User: The target is a bacterial HMA domain-containing protein.

Target sequence: MATTTYQVLGMTCDHCVRSVRTEVGGIDGVRDVRVDLASGQLTVTDDGRVTPGQIRDAVAEAGYDLREES

Starting minibinder: SREELKEKYFRILEILWLIIRGIIRRKEKNKEIMYEKIREVRRGVDYIFVRIEKENLSEEEIKELIRELLIKAIKIIEELQ

Backbone model:
Amino acid sequence: MATTTYQVLGMTCDHCVRSVRTEVGGIDGVRDVRVDLASGQLTVTDDGRVTPGQIRDAVAEAGYDLREES
Amino acid sequence: SREELKEKYFRILEILWLIIRGIIRRKEKNKEIMYEKIREVRRGVDYIFVRIEKENLSEEEIKELIRELLIKAIKIIEELQ
């Protein structure tokens, strides 16, 4: 199991967090999804098959962006 | 009532998101354009929820905001197809 944290931009309400949780939780291999509205953090626990690109696409489908790490 | 309107609104949005996601998943090209349009819809949705929670909007004001968003969302869905 791997646990990774991402920064999601643009989340402003508790109901809209549900969309992020749903999209990311639908990725094959994801075991747990935690979203914190106040910090914007998305924490994903997966079985090692999930790529950062899949996370980025799922977040984009919910209508938000991931902050790029540099 | 406001609570009934909020529940109906959430159900409609869930259906719209399922439709939009299906369109995006079928089209491998133009994903950047599609994601930008989805962000536009999301901004409208978030604005309405924040207003409902922070303001004493009448039922009629809530209905008008929902109508405007639905029209925009349907137009975006048509453009994506």

All structures and effects here are predicted by a model, with no binding measured.

What do the binder mutations F10N and K31S do? Phe10 rests against target His15, while Lys31 has no steady partner.

Reply: The pair is predicted to be very helpful and is carried forward. Asn10 still meets His15, and Ser31 stays unpaired. Binder Arg21 packs less against target Glu23 but gains a salt bridge and a backbone hydrogen bond with target Glu61, which also bonds to binder Tyr35. These links may explain the gain, though neither mutation can be credited alone.

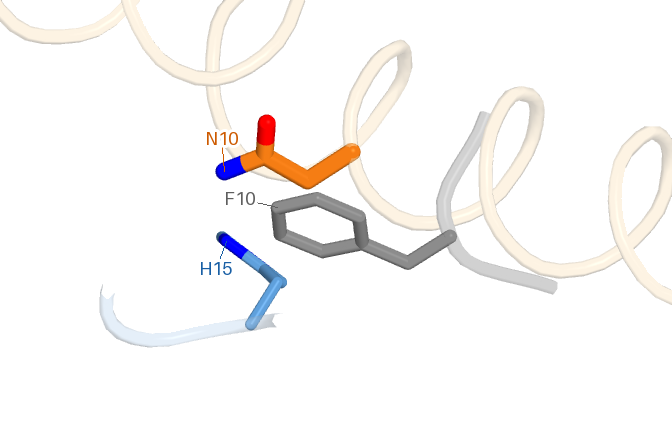
F10N beside target His15, with the old side chain gray, the new one orange and target residues blue. Dashes in these pictures mark polar contacts in a single prediction; the discussion ignores those that don't recur across predictions.

User: What about R39Y with D46L? Arg39 lies against target Gly63 and Tyr64; Asp46 touches target Cys13 and Cys16 and hydrogen-bonds to Tyr64.

Reply: This mutant is predicted to be very harmful. It cannot be placed reliably on the target. Leucine cannot make aspartate's hydrogen bond, which may contribute.

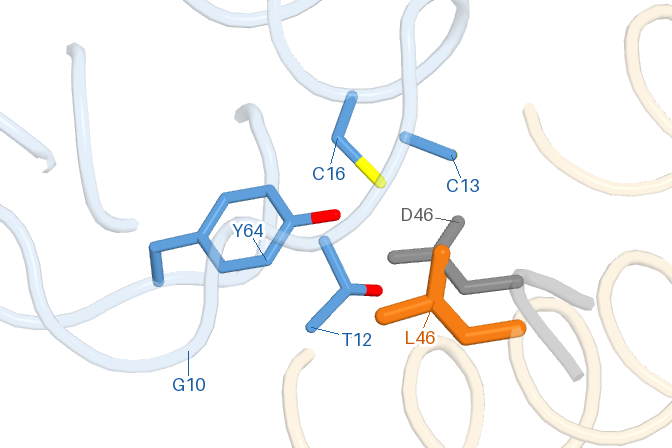
D46L among target Gly10, Thr12, Cys13, Cys16 and Tyr64.

User: And S31K with F49Y? Ser31 has no lasting contact, and Phe49 sits against target Cys13 and His15.

Reply: These are predicted to be helpful, giving the best design so far. Tyr49 keeps both contacts, and the restored Lys31 now forms a salt bridge with target Asp57, a plausible source of the gain.

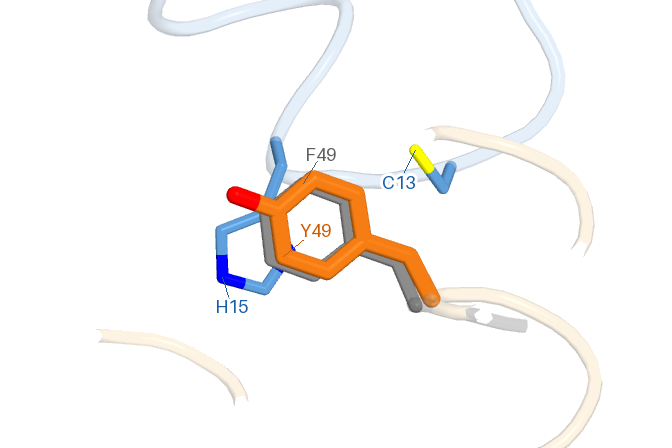
F49Y beside target Cys13 and His15.

User: How do W17R and V50Y fare? Trp17 leans on target Ala62, and Val50 on target Thr12.

Reply: The prediction is that they are very harmful. No dependable arrangement of the complex emerges. Arginine may suit the nonpolar alanine poorly, or tyrosine may crowd Thr12.

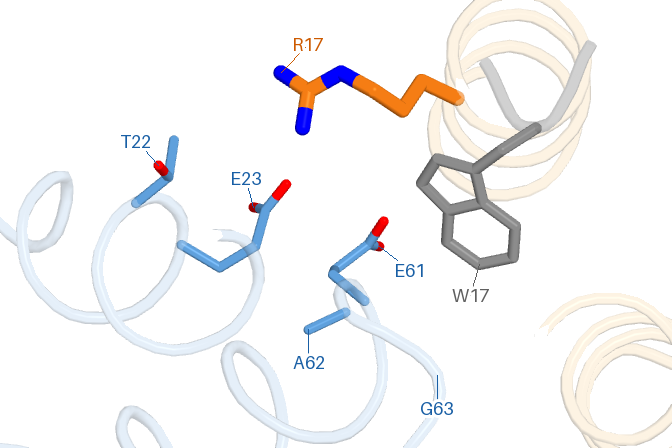
W17R overlaid on the earlier pose, near target Thr22, Glu23, Glu61, Ala62 and Gly63.

User: What about Y35R and V50F? Tyr35 touches target Ala60 and Glu61, hydrogen-bonding to the latter, and Val50 meets target Thr12.

Reply: Together they are predicted to be harmful. Arg35 keeps Ala60 and pairs with target Asp57 but leaves Glu61. Phe50 only grazes Thr12, and binder Arg39 loses target Gly63. The new salt bridge apparently cannot offset the lost packing.

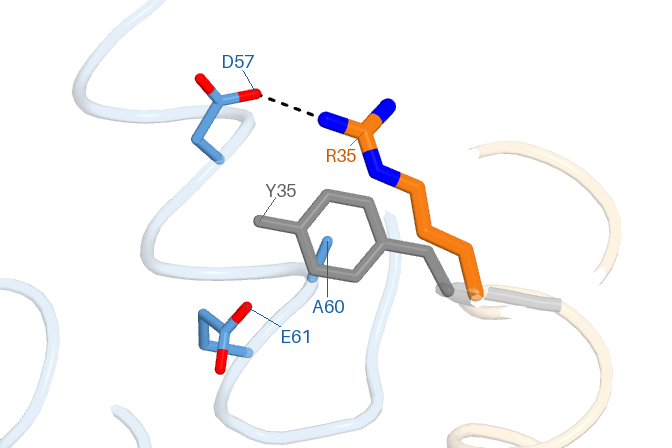
Y35R beside target Asp57, Ala60 and Glu61.

User: And I15T with Y35F? Ile15 has no steady partner; Tyr35 contacts target Ala60 and Glu61.

Reply: This pair is predicted to be harmless, but brings no gain and is not kept. Thr15 stays unengaged, while Phe35 lies against target Asp57, Ala60 and Glu61. Broader packing may make up for the missing hydroxyl bond.

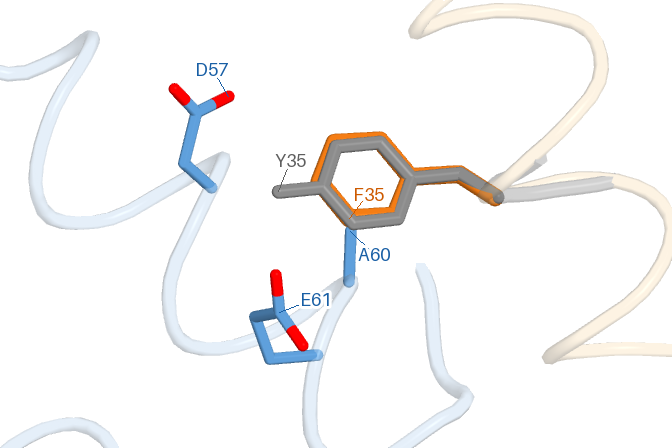
Y35F beside target Asp57, Ala60 and Glu61.

User: What if Y35F comes with N10F? Tyr35 meets target Ala60 and Glu61, and Asn10 touches target His15.

Reply: The mutant is predicted to be harmless, leaving the best design so far unchanged. Phe10 keeps His15, Phe35 adds target Asp57, and binder Arg42 loses its bond to the backbone of target Ala62. These shifts may roughly cancel.

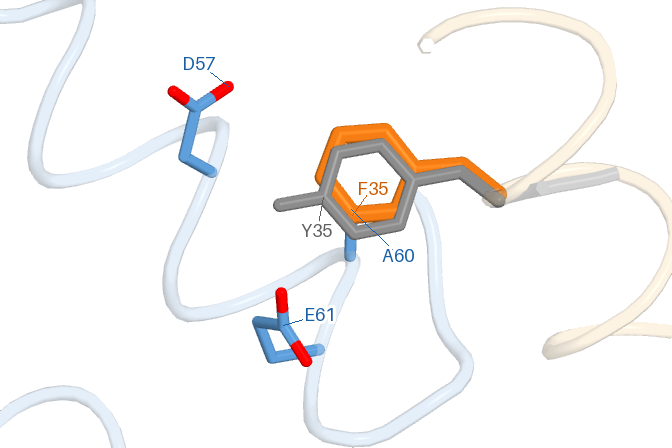
Y35F with target Asp57, Ala60 and Glu61 nearby.

User: And Y35F with M34K? Tyr35 contacts target Ala60 and Glu61, while Met34 just brushes Glu61.

Reply: That combination is predicted to be very harmful. The binder's placement becomes uncertain. Since Phe35 is tolerated in other mutants, suspicion falls on Lys34 or the pairing, despite the nearby negative charge.

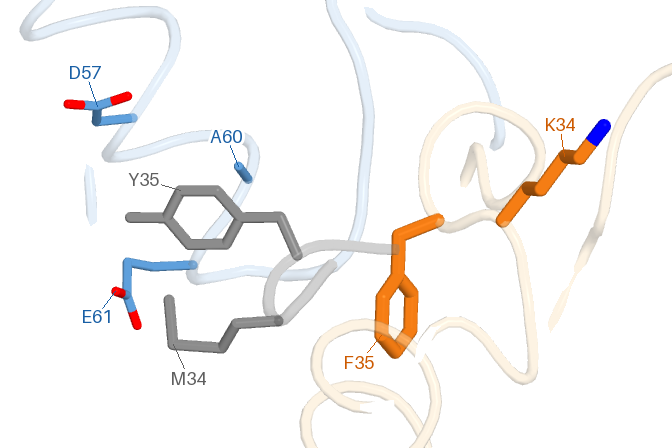
Y35F and M34K overlaid on the earlier pose, near target Asp57, Ala60 and Glu61.

User: What do M34Y and Y35K do to those same contacts with target Ala60 and Glu61?

Reply: They are predicted to be harmless and are not adopted. Tyr34 touches and hydrogen-bonds to Glu61, while Lys35 keeps Ala60 and forms a salt bridge with target Asp57. Binder Ile38 reaches Glu61, but binder Arg39 loses target Gly63. Tyr34 seems to take over part of Tyr35's role.

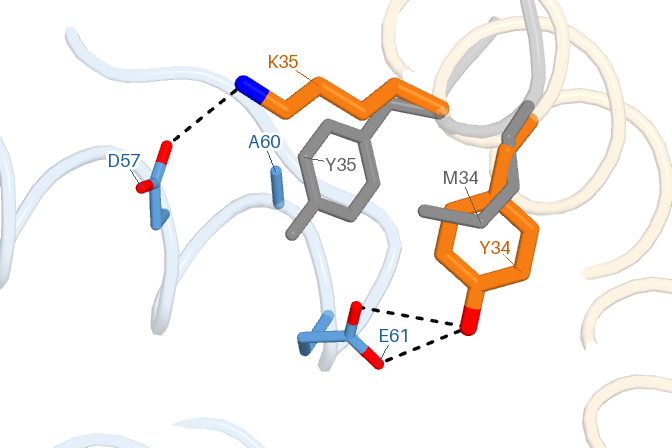
Y35K and M34Y beside target Asp57, Ala60 and Glu61.

User: How about R21Y and R25H? Both arginines form salt bridges with target Glu61; Arg21 also bonds to its backbone and pairs with target Glu23.

Reply: A harmful effect is predicted. Both new residues hydrogen-bond to Glu61, but the arginines' salt bridges vanish. Although binder Glu14 gains one with target Arg18, the target's acidic patch probably prefers positive partners.

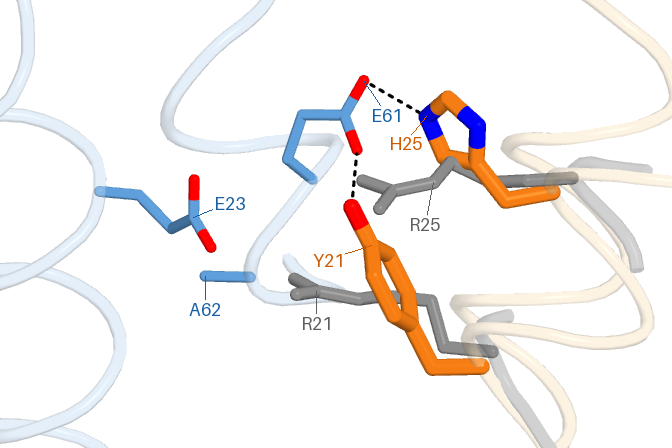
R21Y and R25H near target Glu23, Glu61 and Ala62.

User: And W17F with Y49F? Trp17 rests on target Ala62, and Tyr49 on target Cys13 and His15.

Reply: These are predicted to be very harmful. Both rings keep their partners, and binder Asn10, Leu13 and Glu14 gain contacts at target His15 or Arg18. However, binder Arg21 and Tyr35 lose hydrogen bonds to target Glu61, and binder Lys31 loses target Asp57. The smaller side chains may let the binder shift away from that acidic patch.

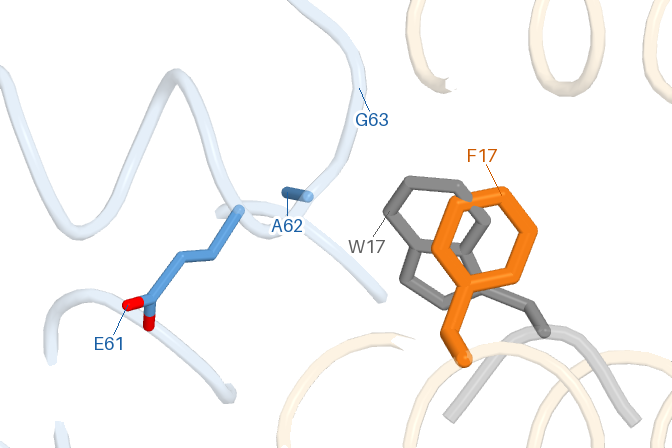
W17F, with the old binder overlaid on the new pose, near target Glu61, Ala62 and Gly63.

User: What about Y35F with E79R? Tyr35 contacts target Ala60 and Glu61; Glu79, in a binder loop, has no steady partner.

Reply: The pair is predicted to be helpful, and both join the best design so far. Phe35 again spans target Asp57, Ala60 and Glu61, while Arg79 makes no lasting contact. The contacts do not explain why this Y35F mutant does better than the others.

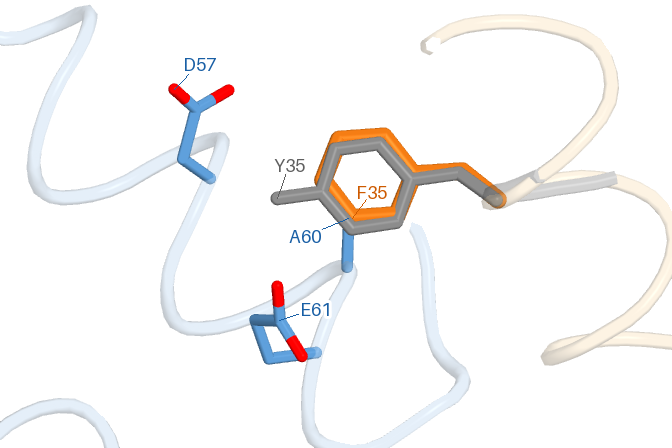
Y35F next to target Asp57, Ala60 and Glu61.

User: How do N10F and M34Y fare? Asn10 touches target His15, and Met34 grazes target Glu61.

Reply: They are predicted to be very harmful. No reliable complex emerges to show why. Each is tolerated in an earlier mutant, so their effects seem to depend on the surrounding sequence.

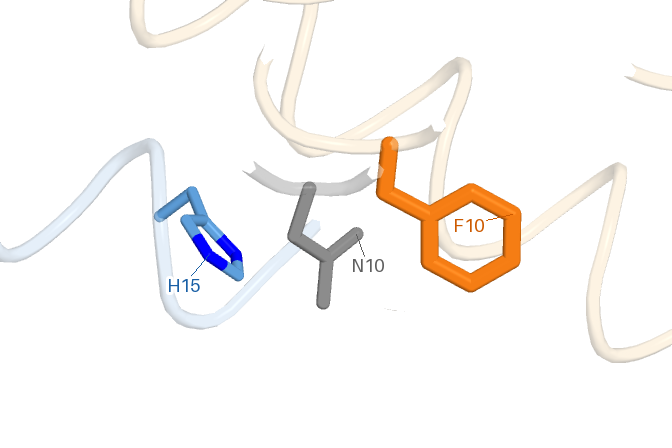
N10F overlaid on the earlier pose, beside target His15.

User: And N10L with R42Q? Asn10 meets target His15. Arg42 hydrogen-bonds to target Ser19, Tyr64 and the Ala62 backbone, and lies along Gly63 and Tyr64.

Reply: This mutant is predicted to be harmful. Leu10 leaves His15, which Gln42 and binder Val45 now contact. Gln42 keeps the backbone bond and packing but loses the bonds to Ser19 and Tyr64, and binder Arg39 slips off Tyr64. Glutamine may be too short to sustain arginine's network.

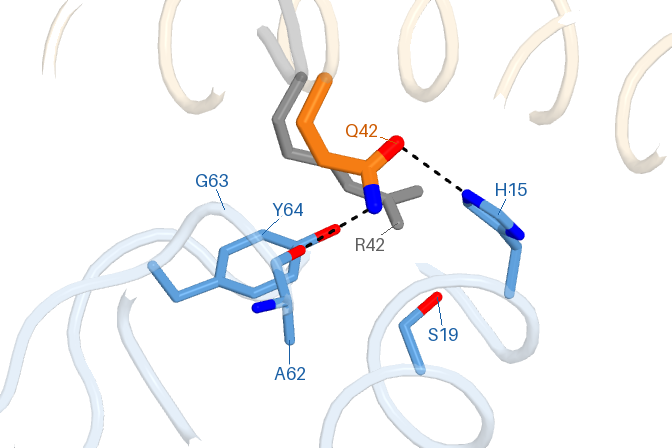
R42Q among target His15, Ser19, Ala62, Gly63 and Tyr64.

User: What about R21F and D46E? Arg21 pairs with target Glu23 and bonds to the Glu61 backbone; Asp46 contacts target Cys13, Cys16 and Tyr64.

Reply: A very harmful effect is predicted. Glu46 keeps those partners and adds hydrogen bonds to target Thr12, but Phe21 hardly reaches Glu61, and binder Arg39 loses target Gly63 and Tyr64. Losing Arg21's polar links may outweigh the additions, or the longer glutamate may displace the helix.

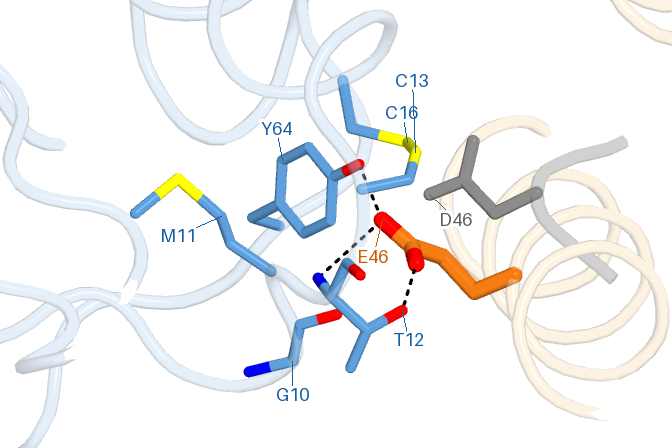
D46E among target Gly10, Met11, Thr12, Cys13, Cys16 and Tyr64.

User: And R21K with D46I? Again, Arg21 holds target Glu23 and Glu61, and Asp46 meets target Cys13, Cys16 and Tyr64.

Reply: These are predicted to be very harmful. Lys21 preserves arginine's links, and Ile46 touches both cysteines but cannot hydrogen-bond to Tyr64. That loss is the likeliest cause, although the mutations are not separated.

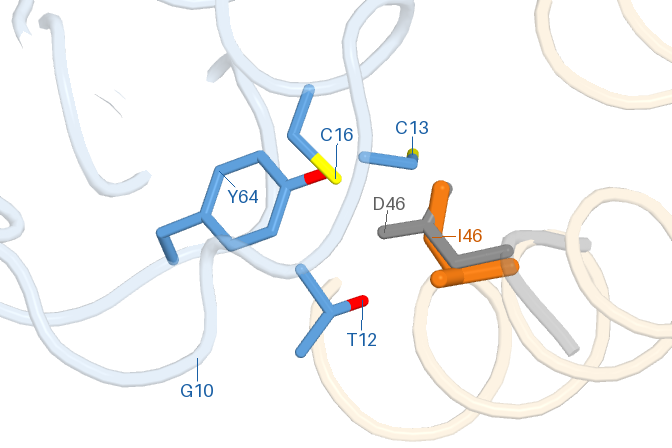
D46I among target Gly10, Thr12, Cys13, Cys16 and Tyr64.

User: Which design is best overall, and what does this target want?

Reply: The best carries F10N, Y35F, F49Y and E79R, with Lys31 restored. It is predicted to be far better than the start, with a confidently modelled interface.

Final sequence: SREELKEKYNRILEILWLIIRGIIRRKEKNKEIMFEKIREVRRGVDYIYVRIEKENLSEEEIKELIRELLIKAIKIIERLQ

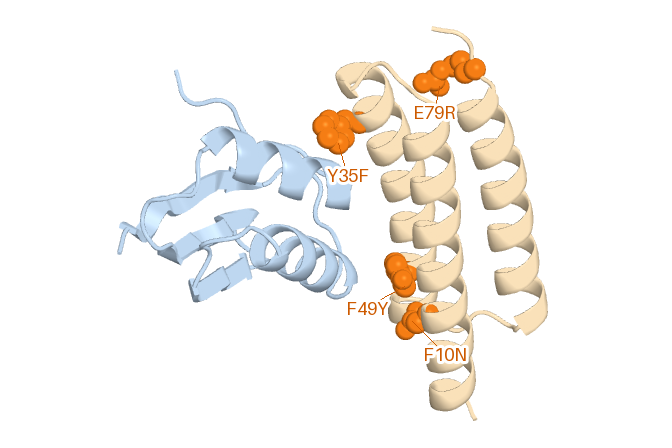
The final complex, with the target pale blue, the binder pale orange and side chains that differ from the start as orange spheres.

Because mutations come in pairs, individual preferences are inferred. The predictions favor positive binder residues at 21, 25 and 31, facing target Glu23, Glu61 and Asp57. They favor Trp17 against target Ala62, and Arg42 and Asp46 hydrogen-bonding to target Tyr64, with binder Arg39 packed alongside.

Binder position 35 suits an aromatic ring over target Ala60 and Glu61, with no hydroxyl needed, though lysine is tolerated alongside Tyr34. Binder Asn10 and Tyr49 suit target His15, and compact Val50 suits target Thr12.

The predictions disfavor mutants that replace Trp17 or Asp46, even conservatively, shorten Arg42, put rings at 21 or 50, or place lysine at 34. Extra contacts alone do not mark a better design when established polar links are lost.